Mutating an antibody Fv against a PPOX class enzyme

The starting design is an antibody Fv that sits mainly across a helical stretch of its target, a PPOX class putative F420-dependent enzyme from Chloroflexota. All structures and binding effects here are computed, not measured.

Target: MSLFNPDALALLQKPFIGRMAVVDFDGYPHSVPVWYMLDGDDLVITSFRDTRKVEYLRANPKGSIVVGGEDEVGIGYLIKGEFTVEDDLDWSWQRKITLLYEDPVTAEAHLAEWSQQPAVLIRLHPRKVVKVY

Starting design: VH: EVQLQESGPSLVKPSQTLSLTCSVTGDSITNGYWSWIRKFPGNKLEYMGYISFNGDTYYHPSLKSRISITRDTSKNQHYLQLSSVTTEDTATYYCANYGLEYWGEGTLVTVSA VL: DIVLTQSPATLSVTPGDSVSLSCRASQSIKKLLHWYQQKSHESPRLLIKYASTLESGIPSRFSGSGSGTDFTLSINSVETEDFGMYFCQQRVSLPLTFGGGTKLEIK

Computed backbone of the complex, before any changes:
């Protein structure tokens, strides 16, 4: 039951920067760049536990991620849905995602530093996918 | 849970090519970096190289002329080939993820005439 | 290549003893050092990440310390299941390199 057509899957499997939007406590959009990966039919995002986007998601799980649609010839996809937040106790998801975006030496140095803070995995459960350009 | 398993011949003659398969379950090899390591008699461990999620490779400089790491994403397998082997290539060969958190069981390959 | 020198090569102890294993690097590796255990006929098992972070499922009697060039793995009250080989590994640069190992054996 995937909402993603083959072109969307091909784009989402590449390590682009995602643009995540959540609803803040005043009802305004809070938009941040994120690293993501596909996990089955979901998008997963790495985050430190103690960040504003995690606070907002605990109050309102609705939001979106946009991937693509950048300069040059940019087809992109807006993925709307609900987010869930779960602990990443061993940093296993953070390592997996970081290695998609950084070379192994750079990734290892960052992971050694970042593992001093609690991490979470933020999971977007898609409800609607809209092509954007 | 990620699991890795090496397979291939346990005996190889000098000058031949050593060929091993690593089968991965519980994760896709298109997610991250995948490594080969060997342990010589006498407990010396050597990191041999990796293949990345997009097929890029790294090889230990001492092996660079003889080593090839390849993959088949449809089978979720990656492969080690080491050409022109000598008795000095006798070792237990392991596949693992890059973080070396998950290791295969290892397979002893003996190079002997 | 970064050379890791482990000492002692062999450490003979009685269960219940507390021990420390040394790993020294030929240049600074900051805290990018992992510790592995390998028992006979088994694959290496990750014990400690980044000098001091205990891997999930590893008993709390294991601990690690150090940074830069000098690192220590400590085992508080050795148990019979702890005998085997211990390796350190640096992760600051490629090729990844391992120490020569310390054999922990029963006295």
């Amino acid at each position: 039951m995937s909402l993603f057509n083959p072109d969307a899957l091909a784009l989402l499997q590449k390590p682009f920067i995602g643009r995540m939007a959540v609803v803040d406590f005043d009802g305004y959009p809070h938009s941040v760049p994120v690293w993501y990966m596909l996990d089955g039919d979901d998008l997963v995002i790495t985050s430190f536990r103690d960040t504003r986007k995690v606070e907002y998601l605990r109050a309102n799980p609705k939001g979106s991620i946009v991937v693509g649609g950048e300069d040059e010839v940019g087809i992109g996809y807006l993925i709307k849905g609900e987010f869930t937040v779960e602990d990443d106790l061993d940093w296993s998801w953070q390592r997996k995602i970081t290695l998609l975006y950084e070379d192994p030496v750079t990734a290892e140095a960052h992971l050694a530093e970042w593992s001093q803070q609690p991490a979470v995995l933020i999971r977007l459960h898609p409800r609607k996918v809209v092509k954007v350009y | 849970e990620v699991q890795l398993q090496e397979s291939g011949p346990s005996l190889v003659k000098p000058s031949q090519t050593l060929s091993l398969t690593c089968s991965v379950t519980g994760d896709s090899i298109t997610n991250g970096y995948w490594s080969w390591i060997r342990k010589f008699p006498g407990n010396k461990l050597e990191y041999m190289g990796y293949i990345s999620f997009n097929g890029d490779t790294y090889y230990h400089p001492s092996l660079k002329s003889r080593i090839s790491i390849t993959r088949d994403t449809s089978k979720n397998q990656h492969y080690l080939q080491l050409s022109s082997v000598t008795t000095e290539d006798t070792a237990t060969y392991y596949c693992a993820n890059y973080g070396l958190e998950y290791w295969g069981e290892g397979t002893l390959v003996t190079v002997s005439a | 290549d970064i050379v890791l020198t482990q000492s002692p090569a062999t450490l003979s102890v009685t269960p219940g003893d507390s021990v420390s294993l040394s790993c020294r690097a030929s240049q600074s590796i900051k805290k990018l050092l992992h510790w592995y255990q390998q028992k006979s006929h088994e694959s290496p098992r990750l014990l400690i990440k980044y000098a001091s972070t205990l891997e999930s499922g590893i008993p709390s009697r294991f601990s690690g310390s150090g940074s830069g060039t000098d690192f220590t793995l400590s085992i508080n009250s050795v148990e019979t299941e702890d005998f085997g080989m211990y390796f350190c590994q640096q992760r600051v640069s490629l090729p990844l390199t391992f120490g020569g190992g310390t054999k922990l054996e029963i006295k």

HC and LC mark the binder's heavy and light chains, and residues without either label belong to the target. Numbering is sequential along each chain and follows no antibody scheme.

HC Tyr33, HC Tyr50, HC Phe53 and HC Tyr98 cover a nonpolar patch formed by Leu99, Leu100 and Pro104, while LC Tyr50 lies against Glu108, Leu111 and Ala112. Salt bridges join HC Asp27 to Lys96, HC Glu101 to Arg95, and LC Arg91 to Glu108. Each step mutates the incumbent, the best design so far.

1. Is LC L32I + LC V92I predicted to bind better than the starting design, worse, or the same? LC Leu32 in CDR-L1 touches Glu108 and Ala112, and LC Val92 in CDR-L3 grazes Val105. Result: About the same, so the starting design stays. LC Ile32 keeps only Ala112, and LC Ile92 still just brushes Val105. New CDR-L2 contacts with Asp90, Trp91 and Ser115 bring no evident net benefit.

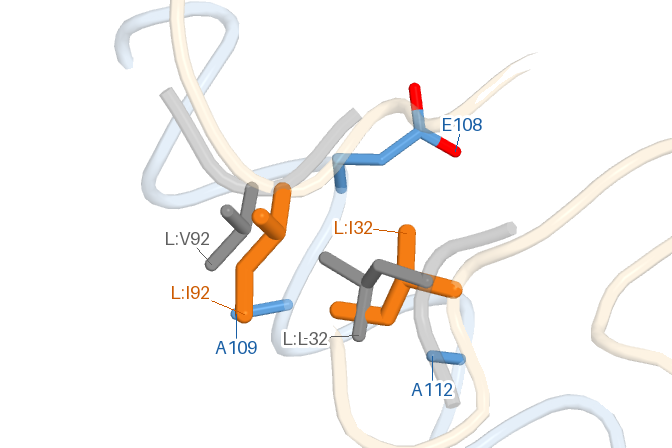
LC L32I + LC V92I near Glu108, Ala109 and Ala112, with old side chains gray, new ones orange and target residues blue. Each close-up shows one of several predicted models, with close polar atoms joined by dashes; only those that persist from model to model count as bonds in the text.

2. Will the modelled target be bound less tightly after LC E55H? LC Glu55 in CDR-L2 has no stable contact with it. Result: No, more tightly by prediction, and this becomes the incumbent. LC His55 rests against Asp90, which also gains a salt bridge to LC Lys49 and a hydrogen bond from the LC Ser56 backbone. Removing a negative charge probably lets this loop settle around the aspartate.

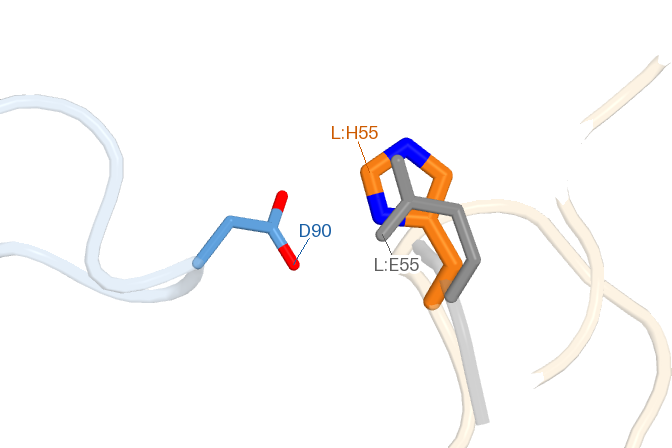
LC E55H beside Asp90.

3. Would you expect HC N31L + LC R91K to loosen the binder's hold? HC Asn31 in CDR-H1 touches Met37, and LC Arg91 in CDR-L3 pairs with Glu108 while lying near the like-charged Arg95. Result: Yes, the predicted hold loosens, and the pair is dropped. HC Leu31 adds Leu100, but LC Lys91 touches Glu108 without a salt bridge, and LC Tyr50 stops packing against that glutamate. Lysine may lack arginine's reach, though either mutation could be responsible.

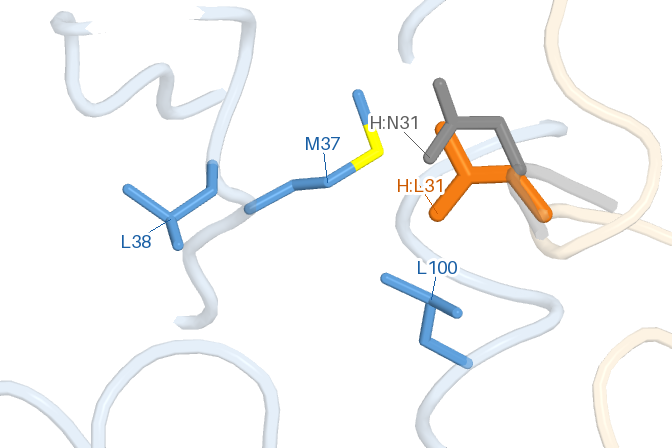
HC N31L with Met37, Leu38 and Leu100.

4. How does predicted affinity change with HC N31S, which shortens the asparagine lying against Met37? Result: It holds roughly steady, and the incumbent stays. HC Ser31 touches Lys96 instead, apparently an even trade for a small polar residue.

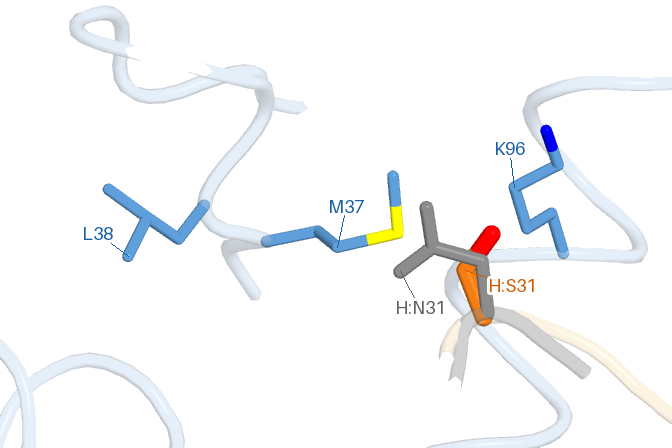
HC N31S with Met37, Leu38 and Lys96.

5. What is the net effect of HC N31H + LC L32R? HC Asn31 contacts Met37, and LC Leu32 lies against Glu108 and Ala112. Result: A large loss in predicted binding, so neither is kept. The complex cannot be modelled with confidence, leaving no contacts to explain the loss. A long, charged arginine might fit poorly beside Ala112, but that is conjecture.

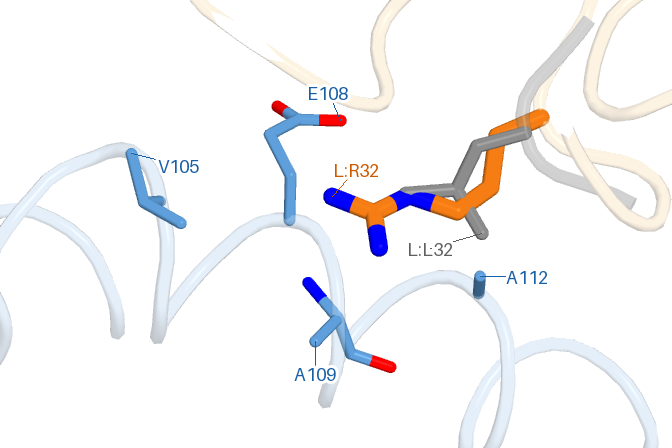
LC L32R with Val105, Glu108, Ala109 and Ala112.

6. Is HC G32D + LC L32I better, worse, or the same as the incumbent? HC Gly32 in CDR-H1 makes no consistent contact, while LC Leu32 touches Glu108 and Ala112. Result: Better in predicted binding, and both carry forward. HC Asp32 forms a salt bridge with Arg95 and leans on Lys96, LC Ile32 keeps Ala112, and HC Glu101 gains a hydrogen bond to Ser92. LC Arg91 no longer crowds Arg95, although LC Lys49 loses its Asp90 salt bridge and LC Tyr50 its Arg95 hydrogen bond. An acid beside two basic residues plausibly helps, but neither mutation is tested alone.

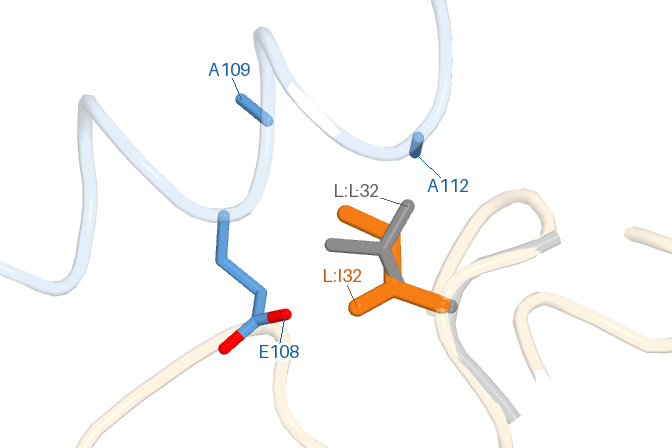
LC L32I with Glu108, Ala109 and Ala112.

7. Will the target be bound less tightly after HC Y98D + LC H55Y? HC Tyr98 in CDR-H3 rests on Pro104, and LC His55 touches and hydrogen-bonds to Asp90. Result: Yes, far less tightly by prediction, and the incumbent stands. No reliable binding geometry emerges, so the cause is uncertain. Replacing a ring against proline with a charge could be costly, as could disturbing the fit around Asp90.

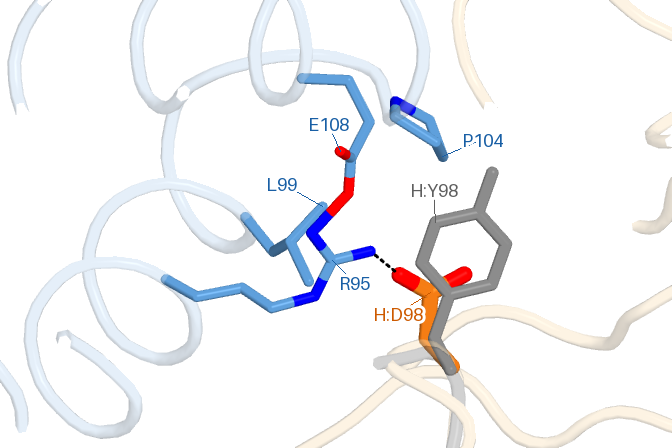
HC Y98D with Arg95, Leu99, Pro104 and Glu108.

8. Would you expect LC S56M + LC R91F to loosen the hold? LC Ser56 in CDR-L2 hydrogen-bonds to Asp90 through both backbone and side chain, and LC Arg91 pairs with Glu108. Result: Yes, the modelled hold loosens greatly, and both are discarded. The new residues touch the same partners without those polar bonds, and HC Asp32 loses Arg95 and Lys96. Broken charge pairs are a likely cause, though the two mutations cannot be separated.

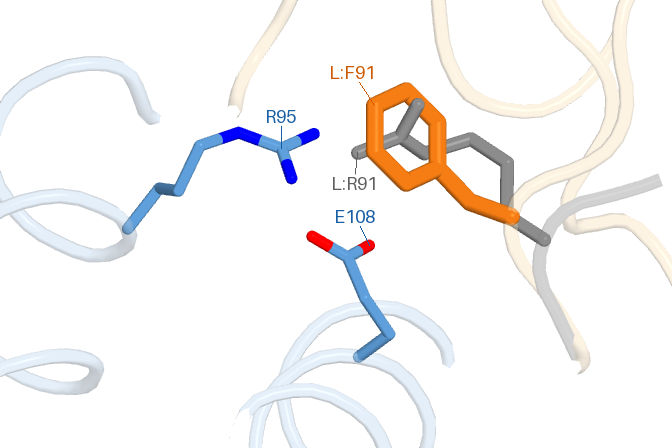
LC R91F with Arg95 and Glu108.

9. What happens to predicted affinity with LC T53V? LC Thr53 in CDR-L2 sits against Trp91. Result: It stays about level, and threonine remains. The similarly shaped valine also touches Trp91, suggesting that the hydroxyl matters little. LC Lys49 regains its Asp90 salt bridge without evident benefit.

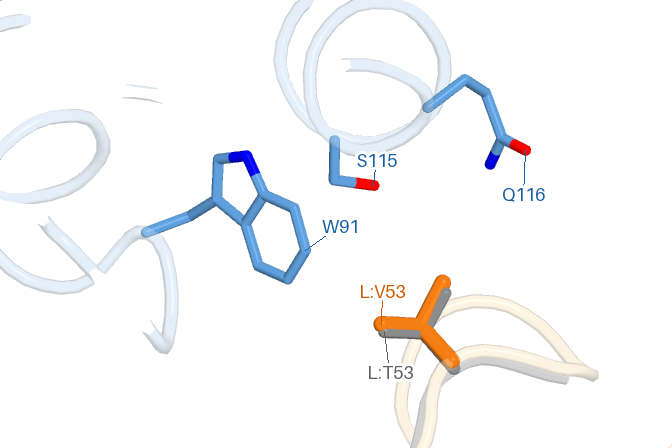
LC T53V with Trp91, Ser115 and Gln116.

10. What is the net effect of LC S56G, which removes a side chain hydrogen-bonded to Asp90? Result: Essentially none on computed binding, so the incumbent stays. Glycine preserves the backbone bond to Asp90, while LC His55 loses its hydrogen bond there. Both side-chain bonds seem dispensable.

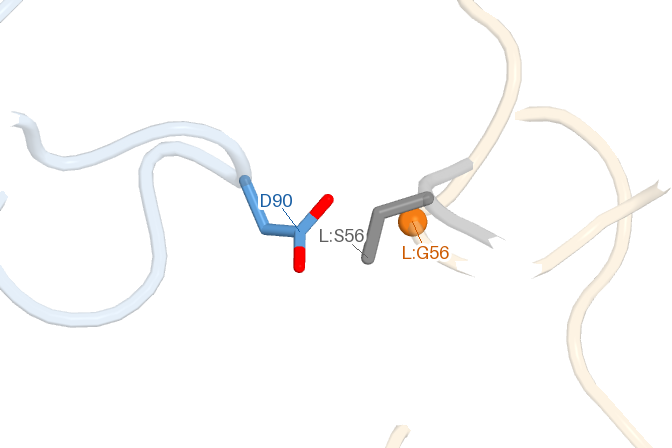
LC S56G beside Asp90.

11. Is HC I29V better, worse, or the same? HC Ile29 in CDR-H1 has no lasting contact with the target. Result: Predicted binding is about the same, and isoleucine stays. Valine makes no lasting contact either, which probably explains the tolerance, although HC Phe53 picks up Leu99.

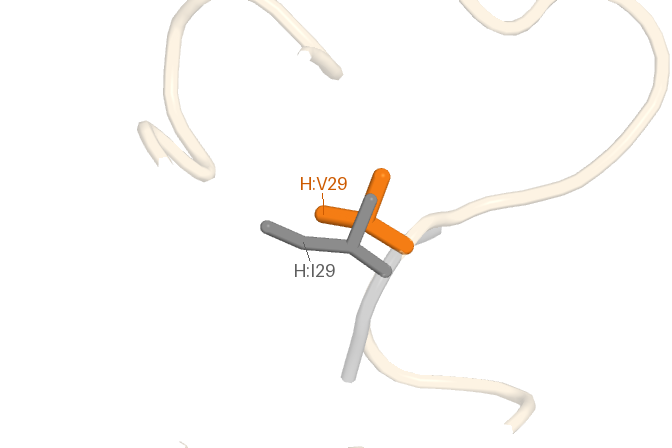
HC I29V, with no target residue near enough to draw.

12. Will the target be bound less tightly after HC F53N? HC Phe53 in CDR-H2 lies against Leu100. Result: No, it is predicted to be bound more tightly, and this is the new incumbent. HC Asn53 still touches Leu100 and adds a hydrogen bond to the Leu99 backbone, the likely source of the gain. Even a nonpolar patch can offer polar backbone atoms.

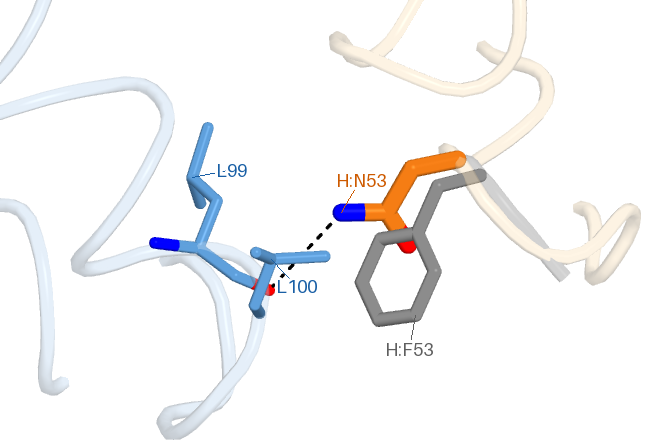
HC F53N with Leu99 and Leu100.

13. Would you expect HC D32E + HC E101W to loosen the hold? Both original acids pair with Arg95; HC Asp32 also touches Lys96, and HC Glu101 in CDR-H3 hydrogen-bonds to Ser92. Result: Yes, the computed hold loosens, and neither is kept. HC Glu32 retains Arg95 but loses Lys96, while HC Trp101 spreads over Asp90, Ser92 and Arg95. HC Asn53 and LC Lys49 lose their bonds to the target backbone, though the lysine gains an Asp90 salt bridge. Added bulk at either site may shift the interface.

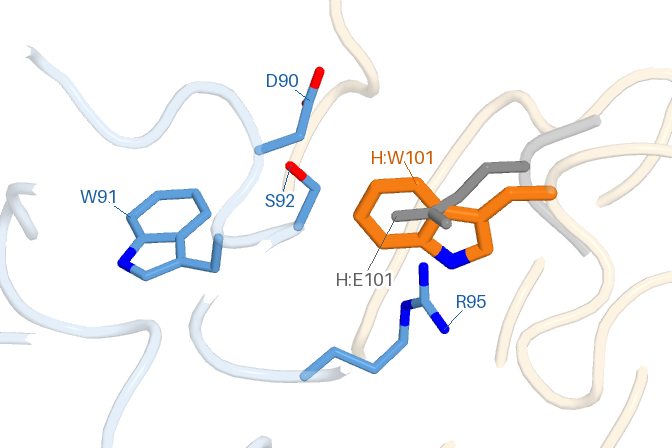
HC E101W with Asp90, Trp91, Ser92 and Arg95.

14. How does predicted affinity respond to LC Y50R? LC Tyr50 in CDR-L2 hydrogen-bonds to Glu108 and lies along Glu108, Leu111, Ala112 and Ser115. Result: It falls, so tyrosine stays. Arginine touches Ala112 and hydrogen-bonds to Ser115 but gives up Glu108 and Leu111, and LC Thr53 loses Trp91. A broad ring probably covers this helix better than a flexible chain does.

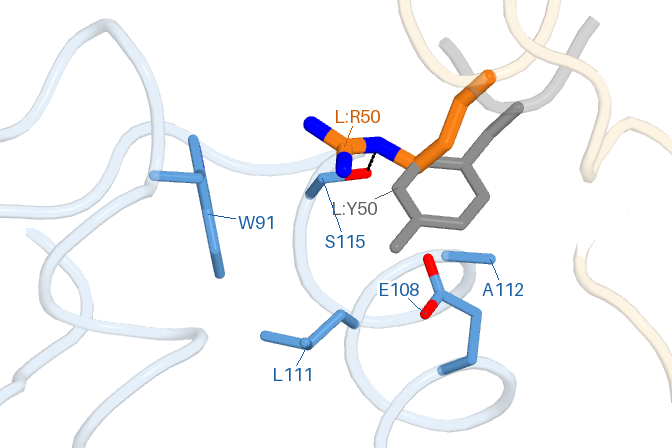
LC Y50R with Trp91, Glu108, Leu111, Ala112 and Ser115.

15. What is the net effect of HC E101D, which shortens the acid bonded to Ser92 and Arg95? Result: No clear change in predicted binding, and glutamate is retained. HC Asp101 only skims both partners, while LC Lys49 gains an Asp90 salt bridge. Either that compensates, or the lost bonds contribute little.

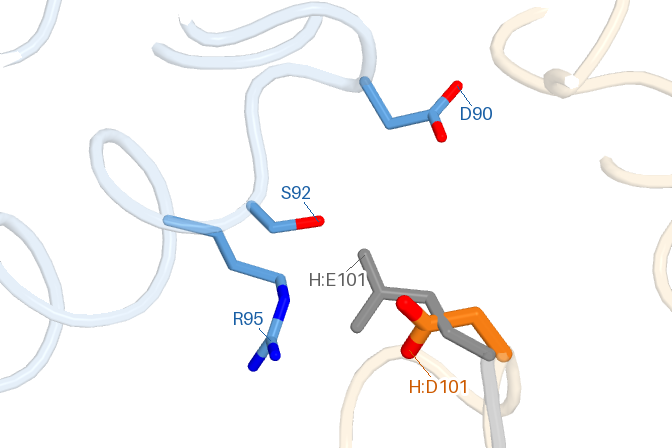
HC E101D with Asp90, Ser92 and Arg95.

16. Is LC Y50A + LC L94Y better, worse, or the same? LC Tyr50 spans the helix face from Glu108 to Ser115, and LC Leu94 in CDR-L3 rests on Val105. Result: Worse in predicted binding, and the incumbent stands. LC Ala50 reaches only Ala112, LC Tyr94 merely grazes Pro104 and Val105, and LC Ile32 shifts from Ala112 to Ala109. Poorer packing at either mutated site could account for the loss.

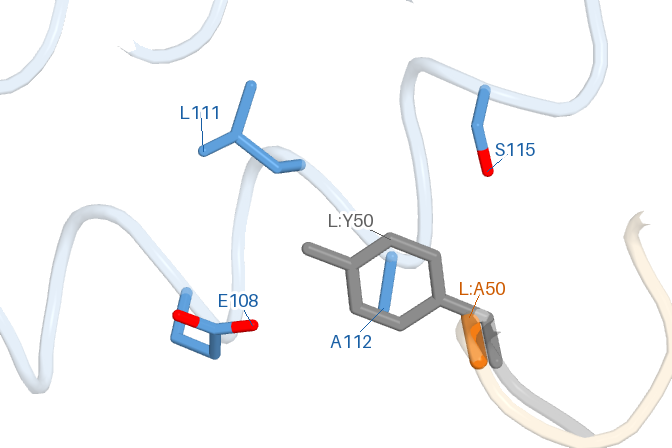
LC Y50A with Glu108, Leu111, Ala112 and Ser115.

The best design overall carries HC G32D + HC F53N + LC L32I + LC E55H. Its interface is confidently modelled, and it is predicted to bind far better than the start.

Final design: VH: EVQLQESGPSLVKPSQTLSLTCSVTGDSITNDYWSWIRKFPGNKLEYMGYISNNGDTYYHPSLKSRISITRDTSKNQHYLQLSSVTTEDTATYYCANYGLEYWGEGTLVTVSA VL: DIVLTQSPATLSVTPGDSVSLSCRASQSIKKILHWYQQKSHESPRLLIKYASTLHSGIPSRFSGSGSGTDFTLSINSVETEDFGMYFCQQRVSLPLTFGGGTKLEIK

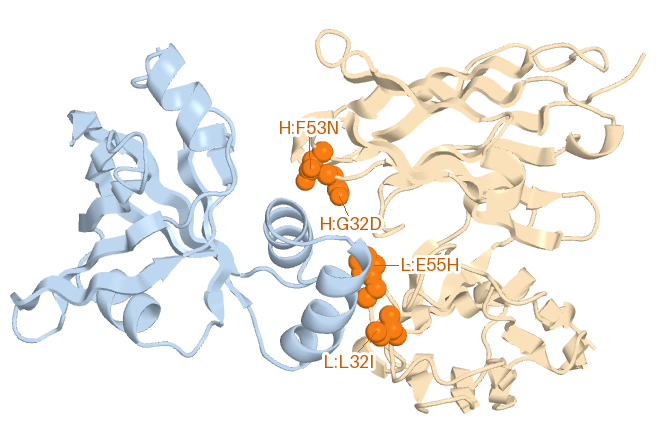
The final complex, with the target pale blue, the binder pale orange and side chains that differ from the start as orange spheres.

What does this target want from a binder? The predictions favor matching its local charges: histidine over glutamate at LC 55 beside Asp90, arginine at LC 91 for Glu108, and aspartate at HC 32 facing Arg95 and Lys96, a mutation that arrives together with isoleucine at LC 32. They also favor tyrosine at LC 50 along the helix bearing Ala112, and asparagine at HC 53 to reach the Leu99 backbone, with the HC tyrosines kept around Pro104.

Modest changes at HC 29, HC 31, HC 101, LC 53 and LC 56 leave predicted binding about level. The predictions argue against replacing the ring at LC 50 and, less certainly because those mutations come in pairs, against charge at HC 98 or LC 32 and bulk at HC 101.